# Nanobody variants against a Bacillota polymerase beta nucleotidyltransferase domain-containing protein

Target, polymerase beta nucleotidyltransferase domain-containing protein: MPIHLPARVLRDISGFAAKNHIQRIILFGSRARGTHTERSDIDIAVSGGDFDSFYRDIKNDVHSLLMFDVVNLDDGISEELQKELDRDGVVIYEKTR

Starting nanobody binder, numbered sequentially: EVKLVESGGGLVQPGGSLRLSCAASGFTFSYSSMAWYRQTPGKQRDLVADINSDGSTDYGDSVKGRFTISRDNTKNTVYLQMNSLKPEDTAVYYCTAYMYKSPTVPLLIESWGQGTQVTVSS

Predicted complex (target, then binder):
Amino acid sequence: MPIHLPARVLRDISGFAAKNHIQRIILFGSRARGTHTERSDIDIAVSGGDFDSFYRDIKNDVHSLLMFDVVNLDDGISEELQKELDRDGVVIYEKTR
Amino acid sequence: EVKLVESGGGLVQPGGSLRLSCAASGFTFSYSSMAWYRQTPGKQRDLVADINSDGSTDYGDSVKGRFTISRDNTKNTVYLQMNSLKPEDTAVYYCTAYMYKSPTVPLLIESWGQGTQVTVSS
Repeated sequence: MPIHLPARVLRDISGFAAKNHIQRIILFGSRARGTHTERSDIDIAVSGGDFDSFYRDIKNDVHSLLMFDVVNLDDGISEELQKELDRDGVVIYEKTR
Repeated sequence: EVKLVESGGGLVQPGGSLRLSCAASGFTFSYSSMAWYRQTPGKQRDLVADINSDGSTDYGDSVKGRFTISRDNTKNTVYLQMNSLKPEDTAVYYCTAYMYKSPTVPLLIESWGQGTQVTVSS
């Protein structure tokens, strides 16, 4: 399945994740399924590290005009979202050690 | 085994042109996001251009209008056409890719080529 995020956005996400000690980021929603439009939100689920600082970096400094929906996995999530992540999720960042 | 091999660098006079190529293997190229970055000694790598799997593109501000990124999925190759070159374009140019680790694992990984030198002499 094609990658549905620009490389510039993926690199911004990875840089912010490393800076803030994030452990894992999972893409979900329409972009993970390939049913998105050009204007669709970027839906990511984030675990580990300093979520608040990561969220701030995404909202302020990412090189994209698209809206991000950023979910903190450490706060617990609905069964519905967990099933969606298990079904469609694409790991776009994972901390090496 | 993922490989990204850049070519086409060299020495050129200001105002000249070069075309870089990046030959890719070891992953499903048509699904990948590709990019060119450049680096001068002692500085961070800067985005030059990226191209998504659907062919949409983006450019760094300093090269917009002068450089064009393109891809050929039948040759597993991404290109960078560089026109109106300036001394400040002197750098090592790196091809990069985001790709799936394997066809059956929903995990993205990043790979970088070894780089090709572009020198624009004043």

All structures and binding outcomes here were computed, not measured.

## 1. Mutant p.Tyr59Ala+p.Tyr100Phe

Binder Tyr59 (CDR2) grazed target Arg8, while Tyr100 (CDR3) lay against target Met1 and Ile3 and hydrogen-bonded to the Met1 backbone. In short, predicted binding was worse than for the starting design, which remained the incumbent.

Phe100 met target Ile3 and Val90 but lacked the hydroxyl that had reached Met1, and Ala59 stayed peripheral. Binder Asp50 gained a salt bridge to target Arg8, but hydrogen bonds to target Ser14 and Val91 disappeared. The missing hydroxyl may have mattered, although neither edit was isolated.

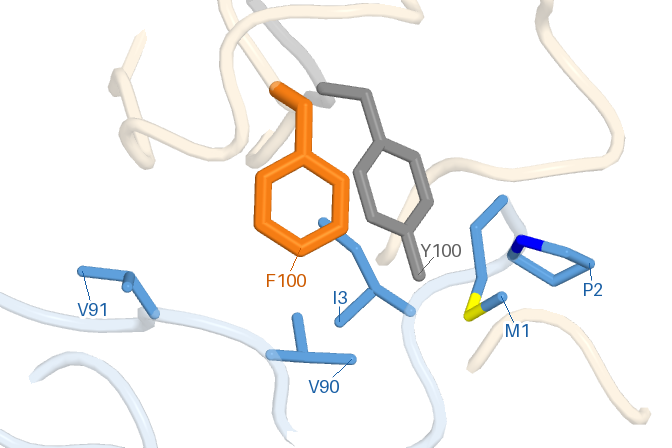
Edit p.Tyr100Phe, with the old side chain gray, the new one orange, and target Met1, Pro2, Ile3, Val90 and Val91 blue. These views use one predicted model apiece and draw its polar contacts as dashes; the text counts only contacts that most of the models share.

## 2. Mutant p.Ser32Tyr

Binder Ser32 (CDR1) made only glancing contact with target Ile3. The computed change in binding was a large decrease. No reliable pose emerged, but a bulky ring may have crowded the neighboring binder residues that held the target's N-terminal loop.

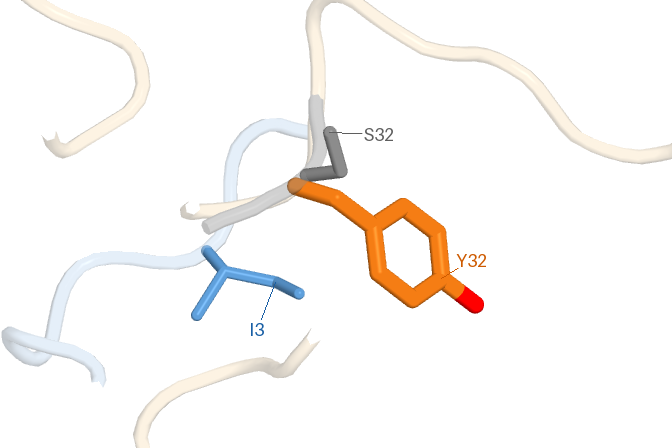
Edit p.Ser32Tyr, overlaid on the incumbent's pose, beside target Ile3.

## 3. Mutant p.Tyr31Arg

Binder Tyr31 (CDR1) rested on target Met1 and Pro2 and shared a backbone hydrogen bond with Ile3. The mutant was predicted to bind more loosely than the incumbent. Its placement was uncertain; flexible, charged arginine plausibly covered this nonpolar patch less well than a flat ring.

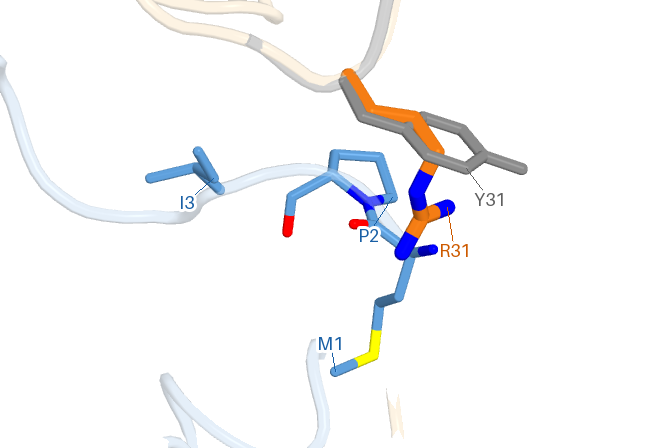
Edit p.Tyr31Arg, overlaid on the incumbent's pose, with target Met1, Pro2 and Ile3.

## 4. Mutant p.Tyr98His

Binder Tyr98 (CDR3) lay along target helix residues Ala7, Leu10 and Arg11 and hydrogen-bonded to Ser14. The modelled hold on the target was about unchanged, and the edit was not kept.

His98 retained only target Leu10 and Arg11. Binder Ser33 and Ser53 lost their hydrogen bonds to the target backbone, while binder Asp50 and Tyr100 gained contact with target Ala7 and Val90, respectively. These gains may have offset the losses.

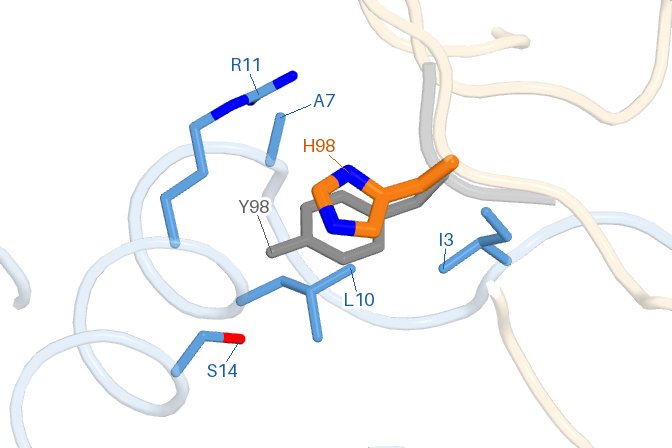
Edit p.Tyr98His with target Ile3, Ala7, Leu10, Arg11 and Ser14.

## 5. Mutant p.Met99Ile+p.Tyr100Asn

In the binder's CDR3, Met99 brushed target Ile3, and Tyr100 engaged target Met1 and Ile3. With these edits, predicted binding appeared greatly diminished. The complex could not be modelled reliably. Asparagine was perhaps too small and polar to replace the ring, though Ile99 could also have contributed.

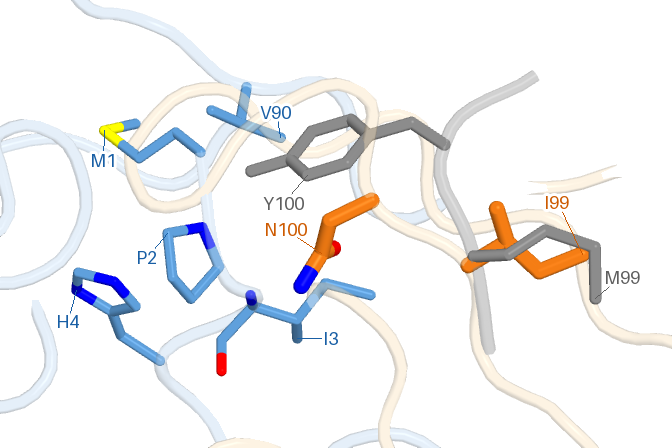
Edits p.Met99Ile+p.Tyr100Asn, overlaid on the incumbent's pose, with target Met1 to His4 and Val90.

## 6. Mutant p.Asp50Asn

Binder Asp50 (CDR2) lightly touched target Pro6, Ala7 and Arg8. The mutant was expected to bind far more weakly than the incumbent and gave no dependable pose. Asparagine preserves size but removes charge, suggesting that a negative charge near target Arg8 mattered even without close contact.

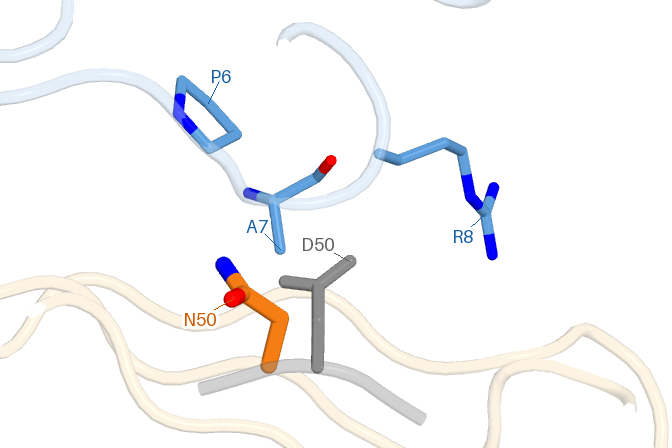
Edit p.Asp50Asn with target Pro6, Ala7 and Arg8.

## 7. Mutant p.Tyr100His

Binder Tyr100, which covered target Met1 and Ile3, was replaced on its own. Put briefly, predicted binding was far worse. New contacts could not be assigned, but the shorter, more polar histidine probably matched neither tyrosine's nonpolar surface nor its reach to the Met1 backbone.

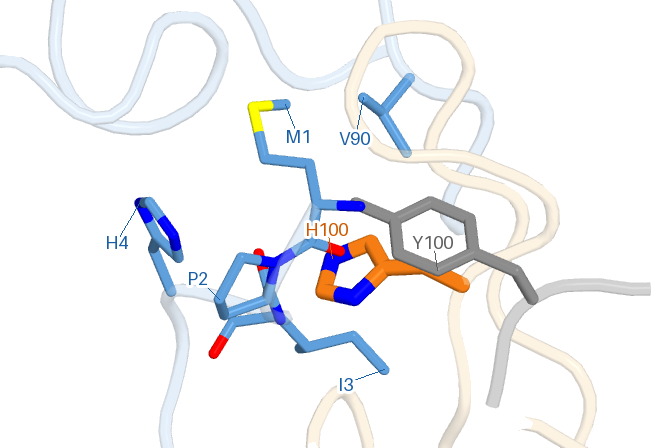
Edit p.Tyr100His, overlaid on the incumbent's pose, with target Met1 to His4 and Val90.

## 8. Mutant p.Pro106Leu+p.Leu108Phe

Binder Pro106 and Leu108 (CDR3) formed backbone hydrogen bonds with target strand residue Val91. Pro106 touched target Val90, and Leu108 nestled among target Ile3, Leu10, Val90 and Ile92. Computed binding showed a large decrease.

No trustworthy pose resulted. Phenylalanine may have overfilled the hydrophobic site, but its effect could not be separated from that of Leu106.

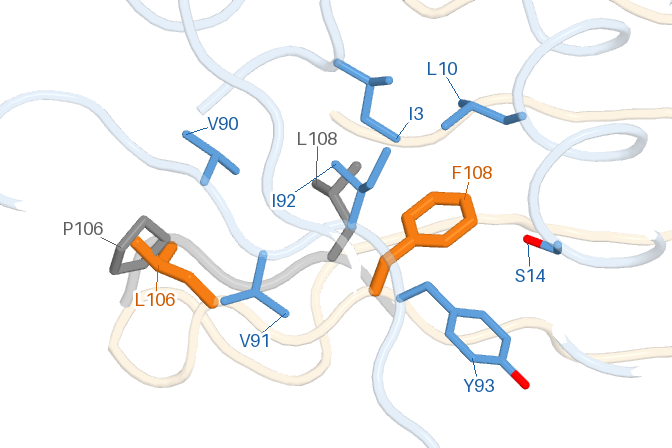
Edits p.Pro106Leu+p.Leu108Phe with target Ile3, Leu10, Ser14 and Val90 to Tyr93.

## 9. Mutant p.Asn52Gly

Binder Asn52 (CDR2) sat against target Pro6. The model indicated looser binding than the incumbent's and left the pose unresolved. Glycine offers no side chain to meet the proline ring and may also have made CDR2 more mobile.

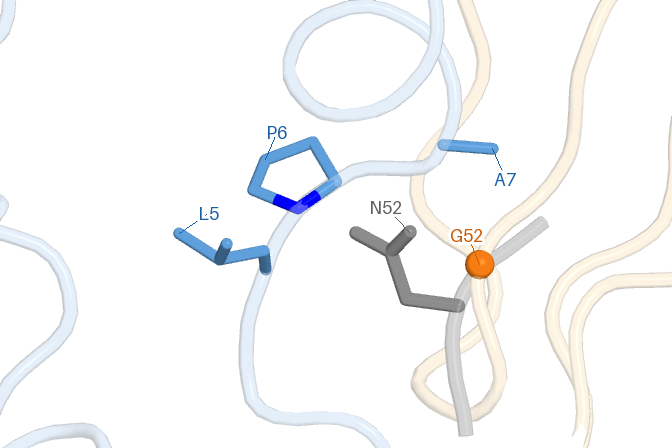
Edit p.Asn52Gly with target Leu5, Pro6 and Ala7.

## 10. Mutant p.Tyr100Pro

Proline replaced binder Tyr100, the CDR3 partner of target Met1 and Ile3. The predicted hold on the target was far weaker. The binder could not be placed with confidence; proline lacks both the aromatic ring and the hydroxyl, and its restricted backbone may have distorted the loop.

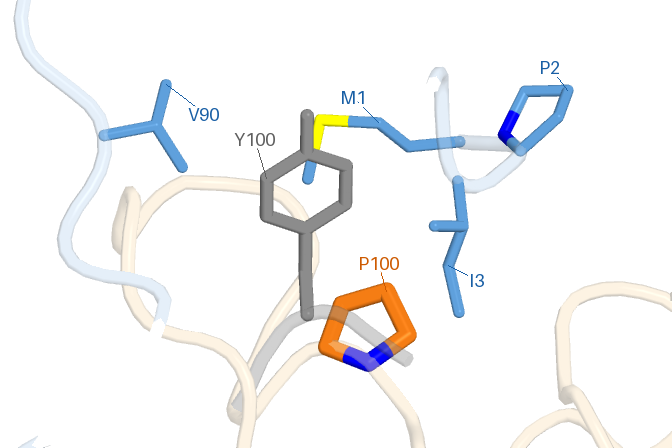
Edit p.Tyr100Pro with target Met1, Pro2, Ile3 and Val90.

## 11. Mutant p.Ser33Phe

Binder Ser33 (CDR1) touched target Ala7 and hydrogen-bonded to the backbone of target Leu5. With phenylalanine present, predicted binding appeared essentially unaffected, and the incumbent stayed.

The binder adopted a different pose, with Phe33 against target Ala7, Arg8 and Arg11. This new packing may have compensated, so the result did not show that the original pose had room for a ring.

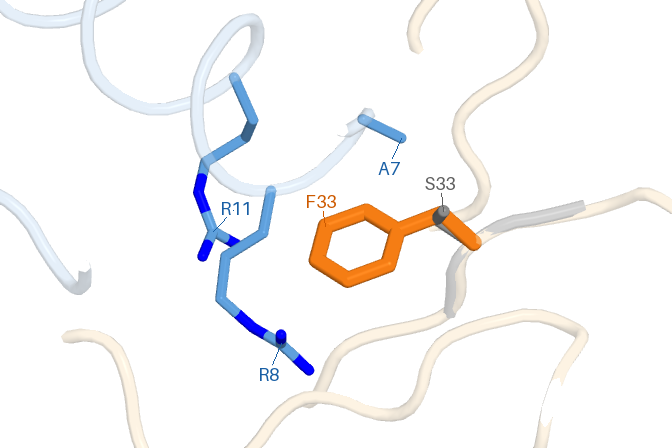
Edit p.Ser33Phe, with the old binder overlaid on the new pose, beside target Ala7, Arg8 and Arg11.

## 12. Mutant p.Pro106Lys

Binder Pro106 (CDR3) contacted target Val90 and paired with the Val91 backbone. The mutant was expected to bind more strongly than the incumbent, and replaced it.

Lys106 preserved those contacts and added a hydrogen bond to the backbone of target Arg87. Binder Tyr98 switched its hydrogen bond from target Ser14 to the Arg11 backbone. Lysine's long, amine-tipped side chain probably helped by reaching a carbonyl near the end of a target helix.

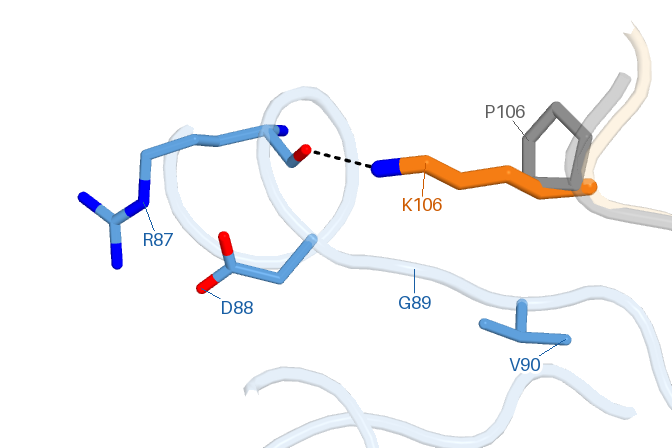
Edit p.Pro106Lys with target Arg87, Asp88, Gly89 and Val90.

## 13. Mutant p.Tyr31Trp+p.Leu107Gln

Binder Tyr31 (CDR1) covered target Met1 and Pro2, and Leu107 (CDR3) leaned on target Val91. In short, predicted binding was better, and both edits joined Lys106 in the incumbent.

Trp31 kept tyrosine's contacts, while Gln107 retained target Val91 and added a hydrogen bond to target Glu94. The broader ring, the new polar contact or both may have helped, despite binder Arg45 now lying near the like-charged target Arg11.

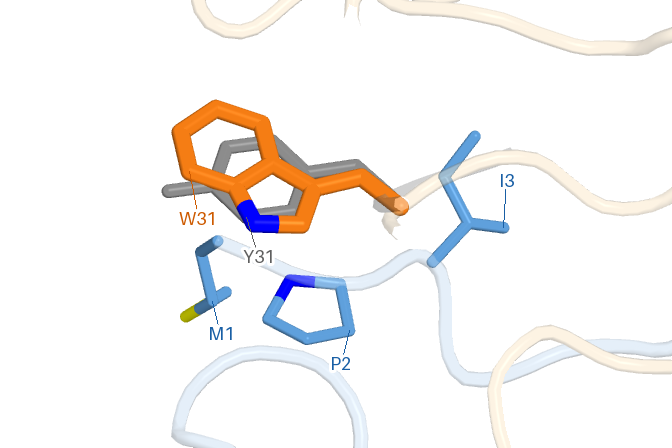
Edit p.Tyr31Trp with target Met1, Pro2 and Ile3.

## 14. Mutant p.Ser33Gly

Binder Ser33 still engaged target Ala7 and the Leu5 backbone. The computed change in binding was a steep decrease.

Gly33 merely skimmed target Ile3, and binder Asp50 picked up target Ala7. Mutant 4 had lost the same serine contacts without a predicted penalty, so their loss alone did not explain the result. An unfilled gap or a more flexible CDR1 may have contributed.

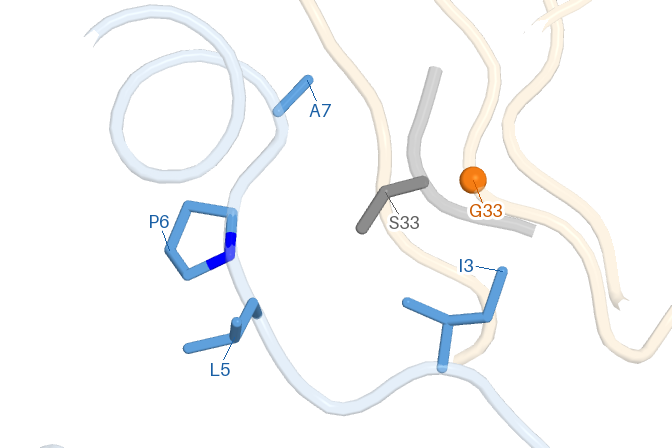
Edit p.Ser33Gly with target Ile3, Leu5, Pro6 and Ala7.

## 15. Mutant p.Asp50Gly+p.Glu110Gln

Binder Asp50 (CDR2) bordered target Pro6 to Arg8, and Glu110 (CDR3) formed a salt bridge with target Arg11. The mutant was modelled as a looser binder than the incumbent.

Gly50 scarcely reached target Ala7, and Gln110 made no stable contact. Binder Ser33 lost target Ala7, and binder Tyr98 lost its hydrogen bond to target Arg11, although binder Arg45 no longer lay near that arginine. Removing acids from beside a basic helix was probably costly, but each edit's share was unknown.

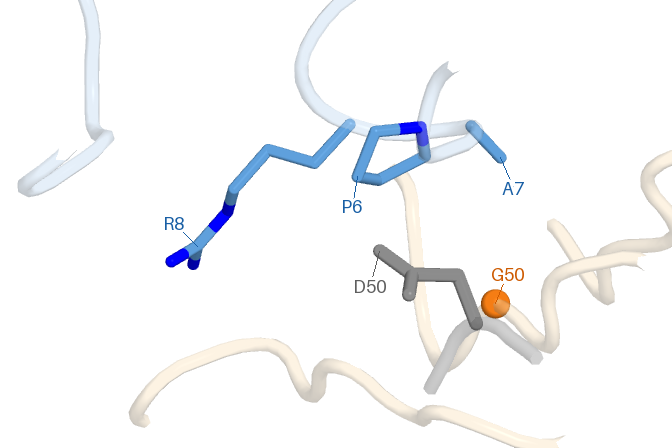
Edit p.Asp50Gly with target Pro6, Ala7 and Arg8.

## 16. Mutant p.Tyr59Asp

Binder Tyr59 (CDR2) had only marginal contact with target Arg8. The predicted hold on the target was stronger, and the mutant became the incumbent.

Asp59 also stayed peripheral, but binder Asp50 now pressed against target Arg8, forming a salt bridge and a hydrogen bond to its backbone. The benefit was probably indirect, through added negative charge or local rearrangement. That bridge had also appeared in mutant 1, so it did not guarantee a gain.

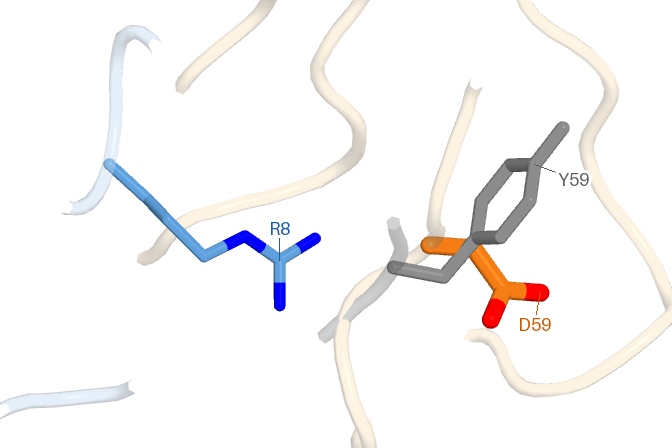
Edit p.Tyr59Asp beside target Arg8.

## Final design and target preferences

The best design carried p.Tyr31Trp+p.Tyr59Asp+p.Pro106Lys+p.Leu107Gln and was predicted to bind far better than the start.

Final sequence: EVKLVESGGGLVQPGGSLRLSCAASGFTFSWSSMAWYRQTPGKQRDLVADINSDGSTDDGDSVKGRFTISRDNTKNTVYLQMNSLKPEDTAVYYCTAYMYKSPTVKQLIESWGQGTQVTVSS

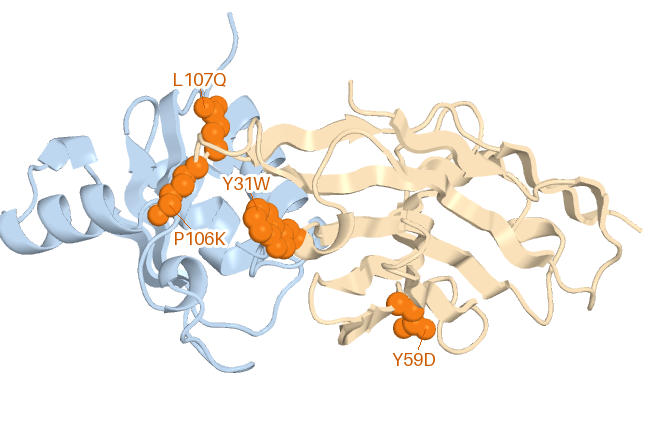
The final complex, with the target pale blue, the binder pale orange and side chains differing from the start as orange spheres.

At the target's N-terminal loop, the predictions favored large aromatics, binder Trp31 and Tyr100, supported by the small polar Ser33 and Asn52. Along the basic helix, they favored binder acids: Asp50, Asp58 and Asp59 near target Arg8, and Glu110 opposite target Arg11. Binder position 98 accepted tyrosine or histidine. Around the target's Val90 to Ile92 strand, they favored backbone pairing, with binder Leu108 in the hydrophobic site and the long polar Lys106 and Gln107 reaching target Arg87 and Glu94.

The predictions disfavored shrinking binder Tyr100, arginine at 31, tyrosine at 32, glycine at 33 or 52, and neutralizing Asp50. Enlarging Leu108 and neutralizing Glu110 also looked risky, although each was tested only alongside another edit.